Scientist: How does a nanobody grip a helical surface where carboxylates, which are costly to strip of water, sit beside small nonpolar side chains? That is the problem posed by this VOC family protein from Pseudomonadota.

The target is: MILYTTLGSSDLARSKTFYDAVLTPLGATIVHDDDHAIGYRAGAGPSAGLMLMTPHNGAPASHGNGVMVALAADSPDQVDDIYDAAMATELATCEGEPGERDCVPGLYAAYFRDPDGNKLGALYFGPGPA

The starting nanobody is: EVQVVESGGGLVQPGGSLRLSCAASGFSLANRRIMVGWYRQAPGNQHERVAIIVMGIVILYPDSVKGRFTISRDNAKNTGYLQMNSLKSEDTAVYYCAAISYRYDIPSYWGQGTQVTVSS

Computed backbone of the complex, before any changes:
């Protein structure tokens, strides 16, 4: 359904430092890298990707209120790894430490913002009844 | 007693190498919520992080040391390492090991530092 999500960046080198760290636990690799954009994807073939781009209009990047990109994690440990990597860059703002979210059964999540203020979540949904 | 202790500092000529060790006691570096980091402070400067390793998956270096320094750890020996190659006079500083957590309820631990001097 979604080919790519694009997030604004005012400094692609800074964004690359951040997203290399955050997306490594997900097995993501760079599939596009030029003066205007850095694109990431996990796995082979056409899968949902994440693109960091300088704004086309030349203005500083901004983030949308109420927008969040949820990164899919395969375990609570992977949620922890993503969050810890984000914080270790010293470029993130914490929006919620890893933990269970009582409002959704089986949800283990962490939330943070990238260097441009874009909100991300690392989310693991526990399996349904076996 | 909970602590980290650095060793392996000393005097070295420009272009030389040193390997620093960070021995942890009283806790495990295998704890997934504890990261090993190396910091340095030259006189009159603020602390600069020169390496951090997150669960052996993500390794971060500033541009000033990238390609020259390598962080690693040996969980069986409960010890972290910093291999420093192609040393420059600018690398002269006190080097500190830190066991860091980004969790509110887990303390971070800092060593007392080891002097590295790069001089001809």
């Amino acid at each position: 359904m979604i080919l790519y999500t694009t997030l604004g960046s005012s400094d692609l080198a800074r964004s690359k430092t951040f997203y290399d760290a955050v997306l490594t636990p997900l097995g993501a690799t760079i599939v596009h890298d030029d003066d205007h954009a850095i694109g990431y994807r996990a796995g082979a073939g056409p899968s949902a990707g994440l693109m960091l781009m300088t704004p086309h209009n030349g203005a500083p990047a901004s983030h949308g209120n109420g927008v969040m990109v949820a990164l899919a994690a395969d375990s609570p440990d992977q949620v922890d790894d993503i969050y810890d990597a984000a914080m270790a860059t010293e470029l993130a703002t914490c929006e919620g430490e890893p933990g269970e979210r009582d409002c959704v059964p089986g949800l283990y999540a962490a939330y943070f913002r990238d260097p441009d203020g874009n909100k991300l979540g690392a989310l693991y949904f526990g399996p349904g009844p076996a | 007693e909970v602590q980290v202790v650095e060793s392996g500092g000393g005097l070295v000529q420009p272009g030389g190498s040193l390997r620093l060790s960070c021995a942890a006691s009283g806790f495990s570096l295998a704890n997934r919520r504890i990261m090993v980091g190396w910091y340095r402070q030259a006189p009159g400067n603020q602390h600069e992080r020169v390496a951090i390793i997150v669960m052996g998956i993500v390794i971060l270096y500033p541009d000033s040391v990238k390609g020259r320094f390598t962080i690693s750890r040996d969980n069986a020996k409960n010890t972290g390492y910093l291999q420093m190659n192609s040393l420059k006079s600018e690398d002269t500083a006190v080097y500190y090991c830190a066991a860091i957590s980004y969790r509110y309820d887990i303390p971070s631990y800092w060593g007392q530092g080891t002097q590295v001097t790069v001089s001809s």

Colleague: All structures and outcomes here are computed predictions, not measurements. Numbering runs sequentially along each chain, not by an antibody scheme, and every substitution is in the binder.

Scientist: What happens with R32Y and R103V?

Colleague: Predicted binding is far weaker. At the start, Arg32 in CDR1 forms salt bridges with target Asp77 and Asp81, and Arg103 in CDR3 with target Asp80 and Asp84. The variant cannot be placed reliably, plausibly because both positive charges are gone.

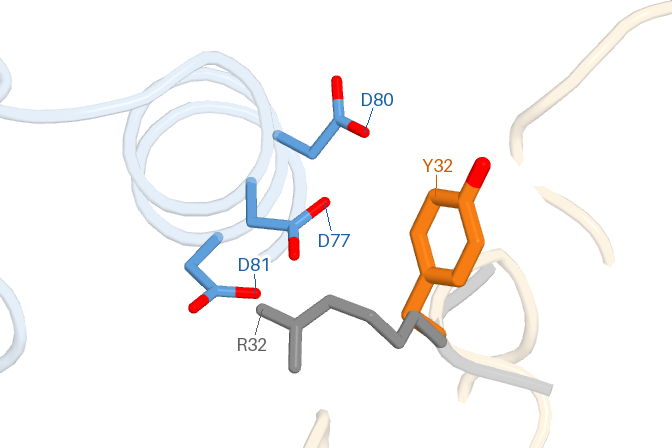
R32Y is overlaid on the earlier pose near target Asp77, Asp80 and Asp81, with the old side chain gray, the new orange and target residues blue. Only one of the repeated predictions is pictured each time, with dashes for its possible hydrogen bonds; the text counts only contacts that most of the models share.

Scientist: And V54I with Y102D?

Colleague: That variant is far inferior by the score, and its placement is uncertain. Val54 in CDR2 originally rests on target Asp84 and Ala85, and Tyr102 in CDR3 on target Met87 and Ala88. Aspartate probably suits that nonpolar patch poorly, though isoleucine may contribute.

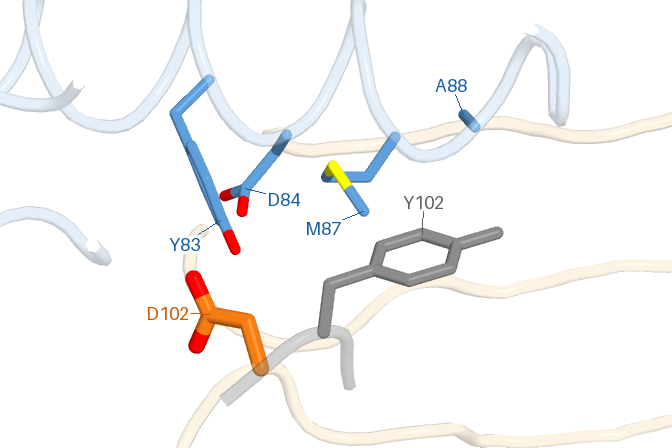
Y102D is overlaid on the earlier pose near target Met87 and Ala88.

Scientist: What about Y102F with Y104R?

Colleague: Predicted binding is stronger, making this the current lead. Phe102 keeps the ring's contacts and adds target Asp84. Arg104 retains the backbone hydrogen bond to target Glu97 and also lies against it, a sensible place for positive charge. Either substitution could be responsible.

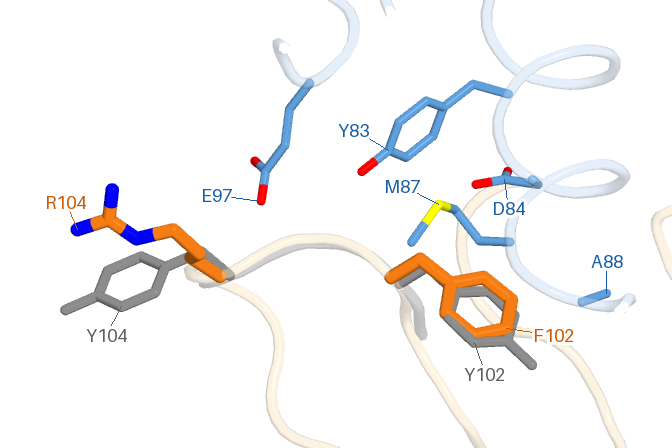
Y102F and Y104R appear with target Asp84, Met87, Ala88 and Glu97.

Scientist: On that lead, what do R32S and R103G do?

Colleague: They are predicted to impair binding severely, leaving no dependable pose. Neither serine nor glycine can replace an arginine's salt bridges to the target aspartates, and glycine lacks the side chain that meets target Tyr83 and Pro98.

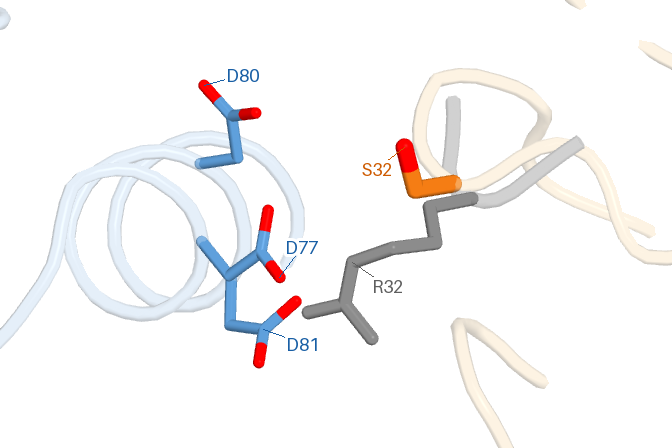
R32S is overlaid on the earlier pose near target Asp77 and Asp81.

Scientist: How about V58A with R103M?

Colleague: Predicted binding is much weaker, with no clear docking. Methionine offers length without the charge that pairs with target Asp80 and Asp84. Alanine also trims a CDR2 side chain touching target Ala21 and Thr24, so both may matter.

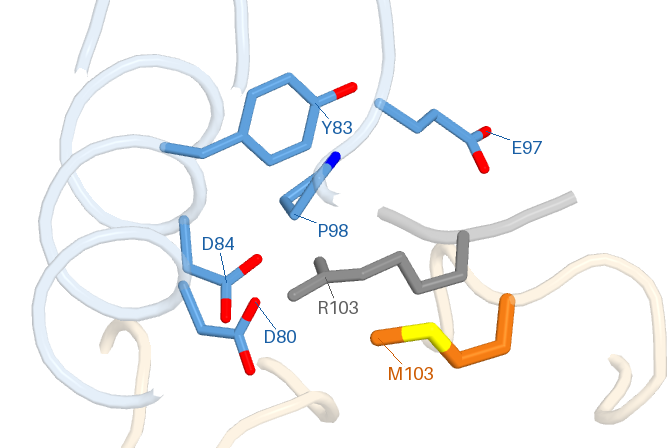
R103M is overlaid on the earlier pose near target Asp80, Asp84 and Pro98.

Scientist: What of R32K with F102Y?

Colleague: The variant is far inferior by the score and has no trustworthy pose. Lysine keeps the charge, so bridging target Asp77 and Asp81 may require arginine's reach and forked tip. The hydroxyl restored at 102 is not separated from that effect.

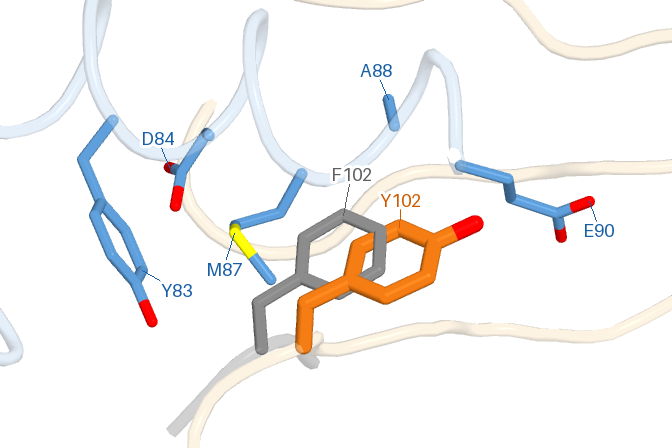
F102Y appears with target Asp84, Met87 and Ala88.

Scientist: And F102L with R104G?

Colleague: These are predicted to impair binding greatly, and the complex is unresolved. Leucine may cover target Met87 and Ala88 less well than a ring, while glycine could loosen the loop that hydrogen-bonds to target Glu97.

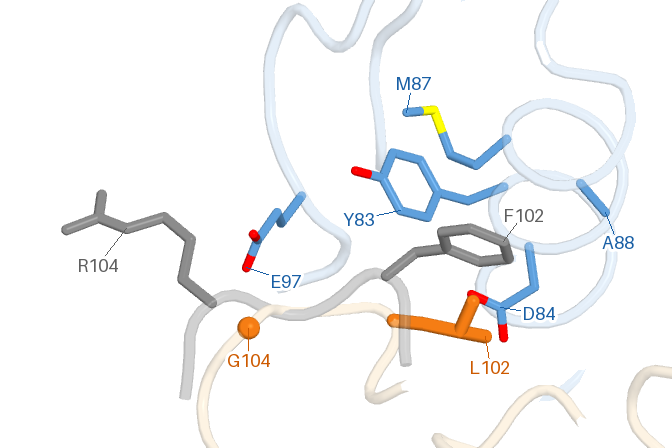
F102L and R104G are overlaid on the earlier pose near target Met87, Ala88 and Glu97.

Scientist: What follows from R33L and R104N?

Colleague: Predicted binding is far weaker, without a credible placement. In the lead, Arg33 in CDR1 pairs with target Asp80 and hydrogen-bonds to target Tyr108. Leucine can do neither, and asparagine removes another positive charge beside target Glu97.

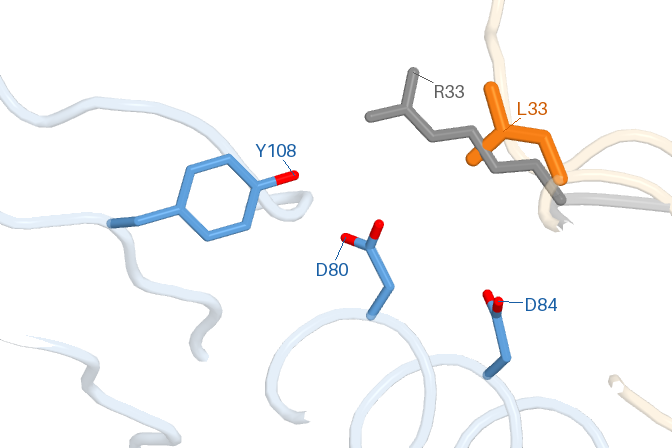
R33L is overlaid on the earlier pose near target Asp80 and Tyr108.

Scientist: How do I52M and V58I fare in CDR2?

Colleague: The variant is inferior by the score. Met52 still touches target Ala88, and Ile58 target Ala21 and Thr24. Binder Met55 gains packing against target Pro25 and Asp81, but binder Leu60 loses target Thr89. The new shapes may shift the fit, though the contacts give no clear cause.

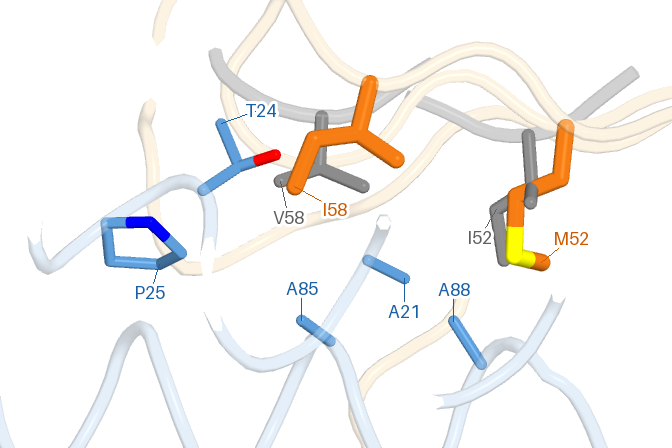
V58I and I52M appear with target Ala21, Thr24 and Ala88.

Scientist: What about R32E with L60Y?

Colleague: Predicted binding is much weaker, and no reliable arrangement emerges. Glutamate would be expected to repel target Asp77 and Asp81, which arginine attracts. Tyrosine may also crowd the spot where binder Leu60 meets target Ala88 and Thr89.

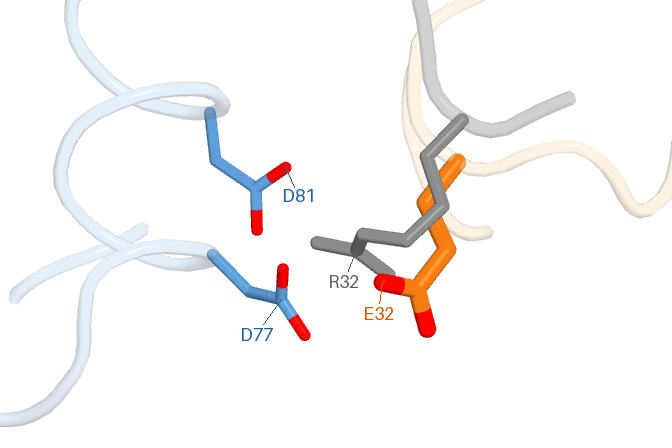
R32E appears with target Asp77 and Asp81.

Scientist: How does F102Y fare with R103D?

Colleague: The pair is far inferior by the score, with its docking left in doubt. Aspartate puts negative charge where arginine bridges target Asp80 and Asp84, so repulsion is plausible. Any effect of the added hydroxyl near target Met87 and Ala88 cannot be told apart.

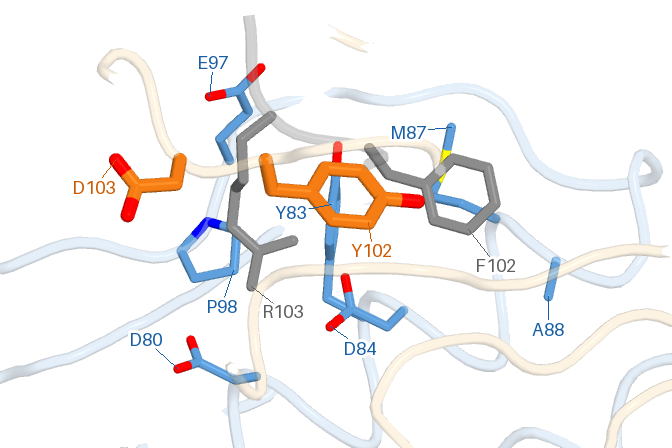
F102Y and R103D are overlaid on the earlier pose near target Asp80, Asp84, Met87 and Ala88.

Scientist: And M55L with V58W?

Colleague: Predicted binding is weaker. Leu55 rests against target Asp81, which methionine only grazes, while Trp58 keeps target Thr24 but loses Ala21. Binder Arg32 lets go of target Asp77, and binder Arg33 trades its salt bridge with target Asp80 for Asp81 and Asp84. Tryptophan's bulk may be displacing the interface.

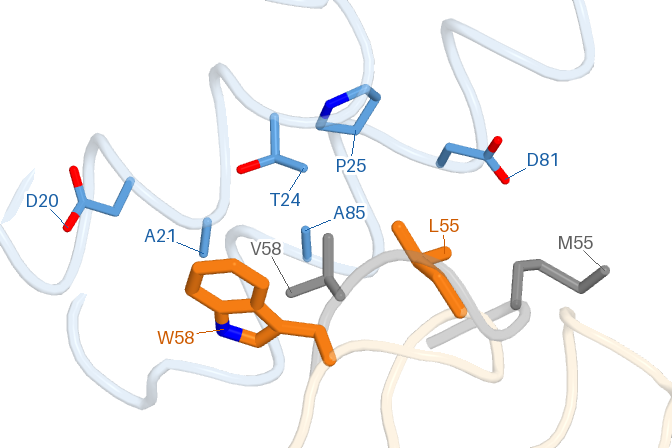
V58W and M55L appear with target Ala21, Thr24 and Asp81.

Scientist: What do V58L and F102Y do?

Colleague: They are predicted to impair binding. Leu58 keeps target Ala21 but exchanges Thr24 for Ala85, and Tyr102 loses the ring's contact with target Asp84. Binder Met55 settles against target Asp81, apparently without compensating. Either substitution could carry the cost.

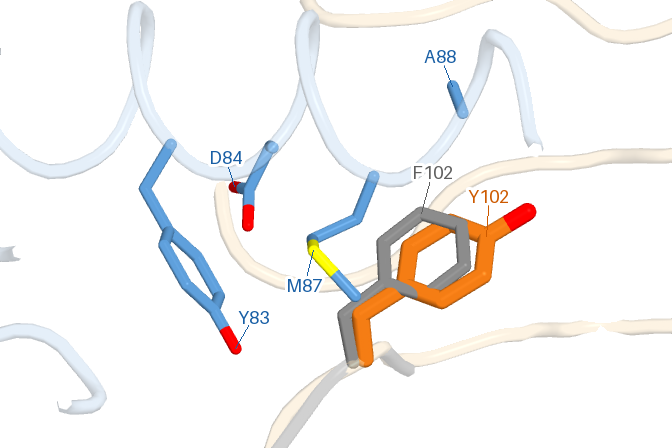
F102Y appears with target Asp84, Met87 and Ala88.

Scientist: How about M35E with M55N?

Colleague: Predicted binding is far stronger, and this becomes the current lead. Asn55 hydrogen-bonds to target Asp81 in place of methionine's glancing touch, and binder Ile57 gains contact with target Pro25. Glu35 in CDR1 lies against target Asp84, as methionine does, but brings like charges together. The new hydrogen bond may outweigh that repulsion, although neither substitution is tested alone.

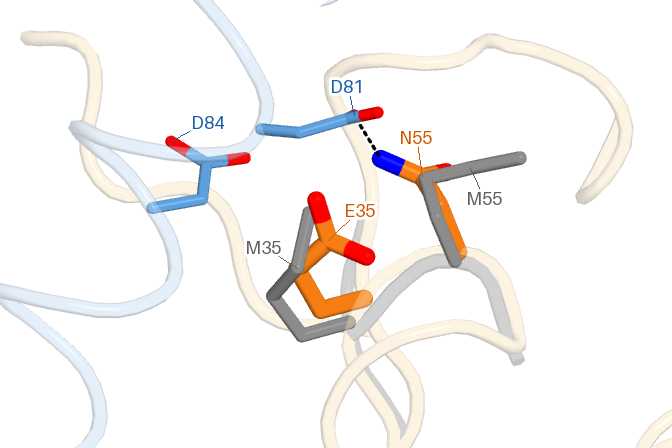
M35E and M55N appear with target Asp81 and Asp84.

Scientist: On that lead, what of E35H with F102Y?

Colleague: The variant is superior by the score and takes over as the current lead. His35 hydrogen-bonds to target Asp84 and removes the like-charge pairing, a plausible source of the gain. Tyr102 touches the same three target residues as phenylalanine, so its share is unclear. Binder Val54, Val58 and Arg103 lose contact with target Ala85, Pro25 and Tyr83, respectively.

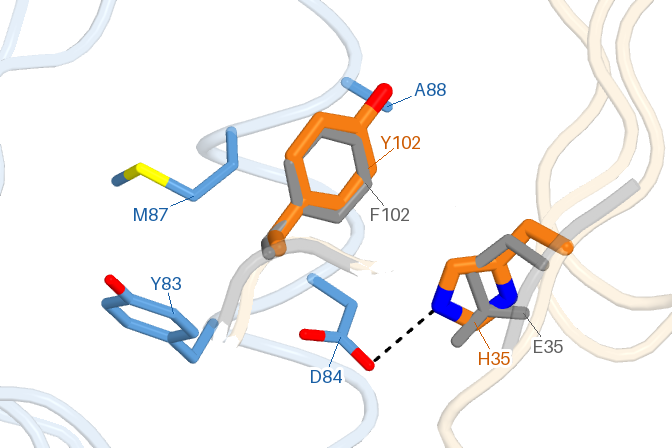
F102Y and E35H appear with target Asp84, Met87 and Ala88.

Scientist: And N55R with Y102V?

Colleague: Predicted binding is far weaker. Arg55 replaces the hydrogen bond to target Asp81 with a salt bridge, but Val102 no longer reaches target Ala88, and binder Arg33 loses its hydrogen bond to target Tyr108. The missing ring may cost more than the salt bridge supplies, or arginine may fit poorly at 55.

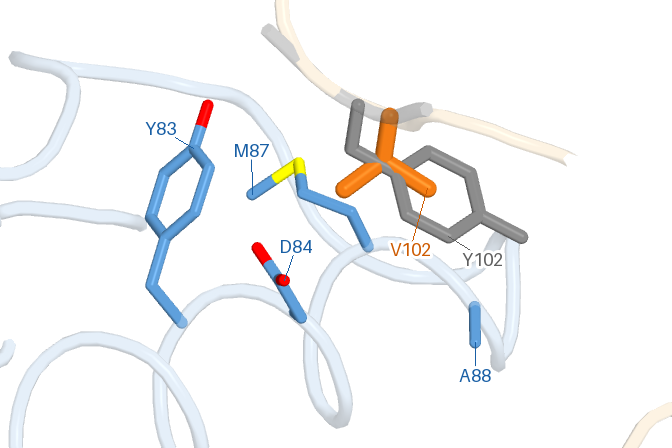
Y102V appears with target Asp84, Met87 and Ala88.

Scientist: Which variant ranks highest overall?

Colleague: The one from E35H with F102Y, which is far superior to the start by the score. Its net substitutions are M35H, M55N and Y104R, and its interface is predicted with confidence.

Its sequence is: EVQVVESGGGLVQPGGSLRLSCAASGFSLANRRIHVGWYRQAPGNQHERVAIIVNGIVILYPDSVKGRFTISRDNAKNTGYLQMNSLKSEDTAVYYCAAISYRRDIPSYWGQGTQVTVSS

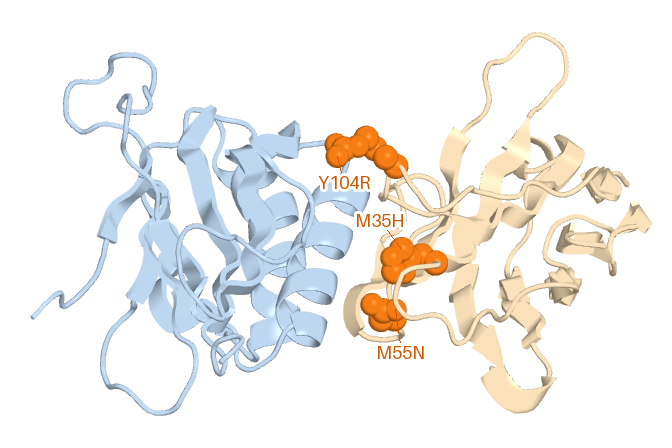
The whole final complex shows the target in pale blue and the binder in pale orange, with side chains that differ from the start as orange spheres.

Scientist: So what does this target want from a binder?

Colleague: The predictions favor arginines at binder positions 32, 33 and 103, facing target Asp77, Asp80, Asp81 and Asp84. In the best variant, binder Arg104 and framework Arg49 add salt bridges to target Glu97 and Glu90, while the hydrogen-bond donors His35 and Asn55 meet target Asp84 and Asp81.

They also favor an aromatic ring at 102 over target Met87 and Ala88, with modest aliphatic side chains at 52, 54, 57, 58 and 60 against the helices. They disfavor replacing the central arginines, even with lysine, removing the ring, resizing Val58 and probably leaving an acid beside the target aspartates. Because the substitutions come in pairs, each of these single-position preferences remains an inference.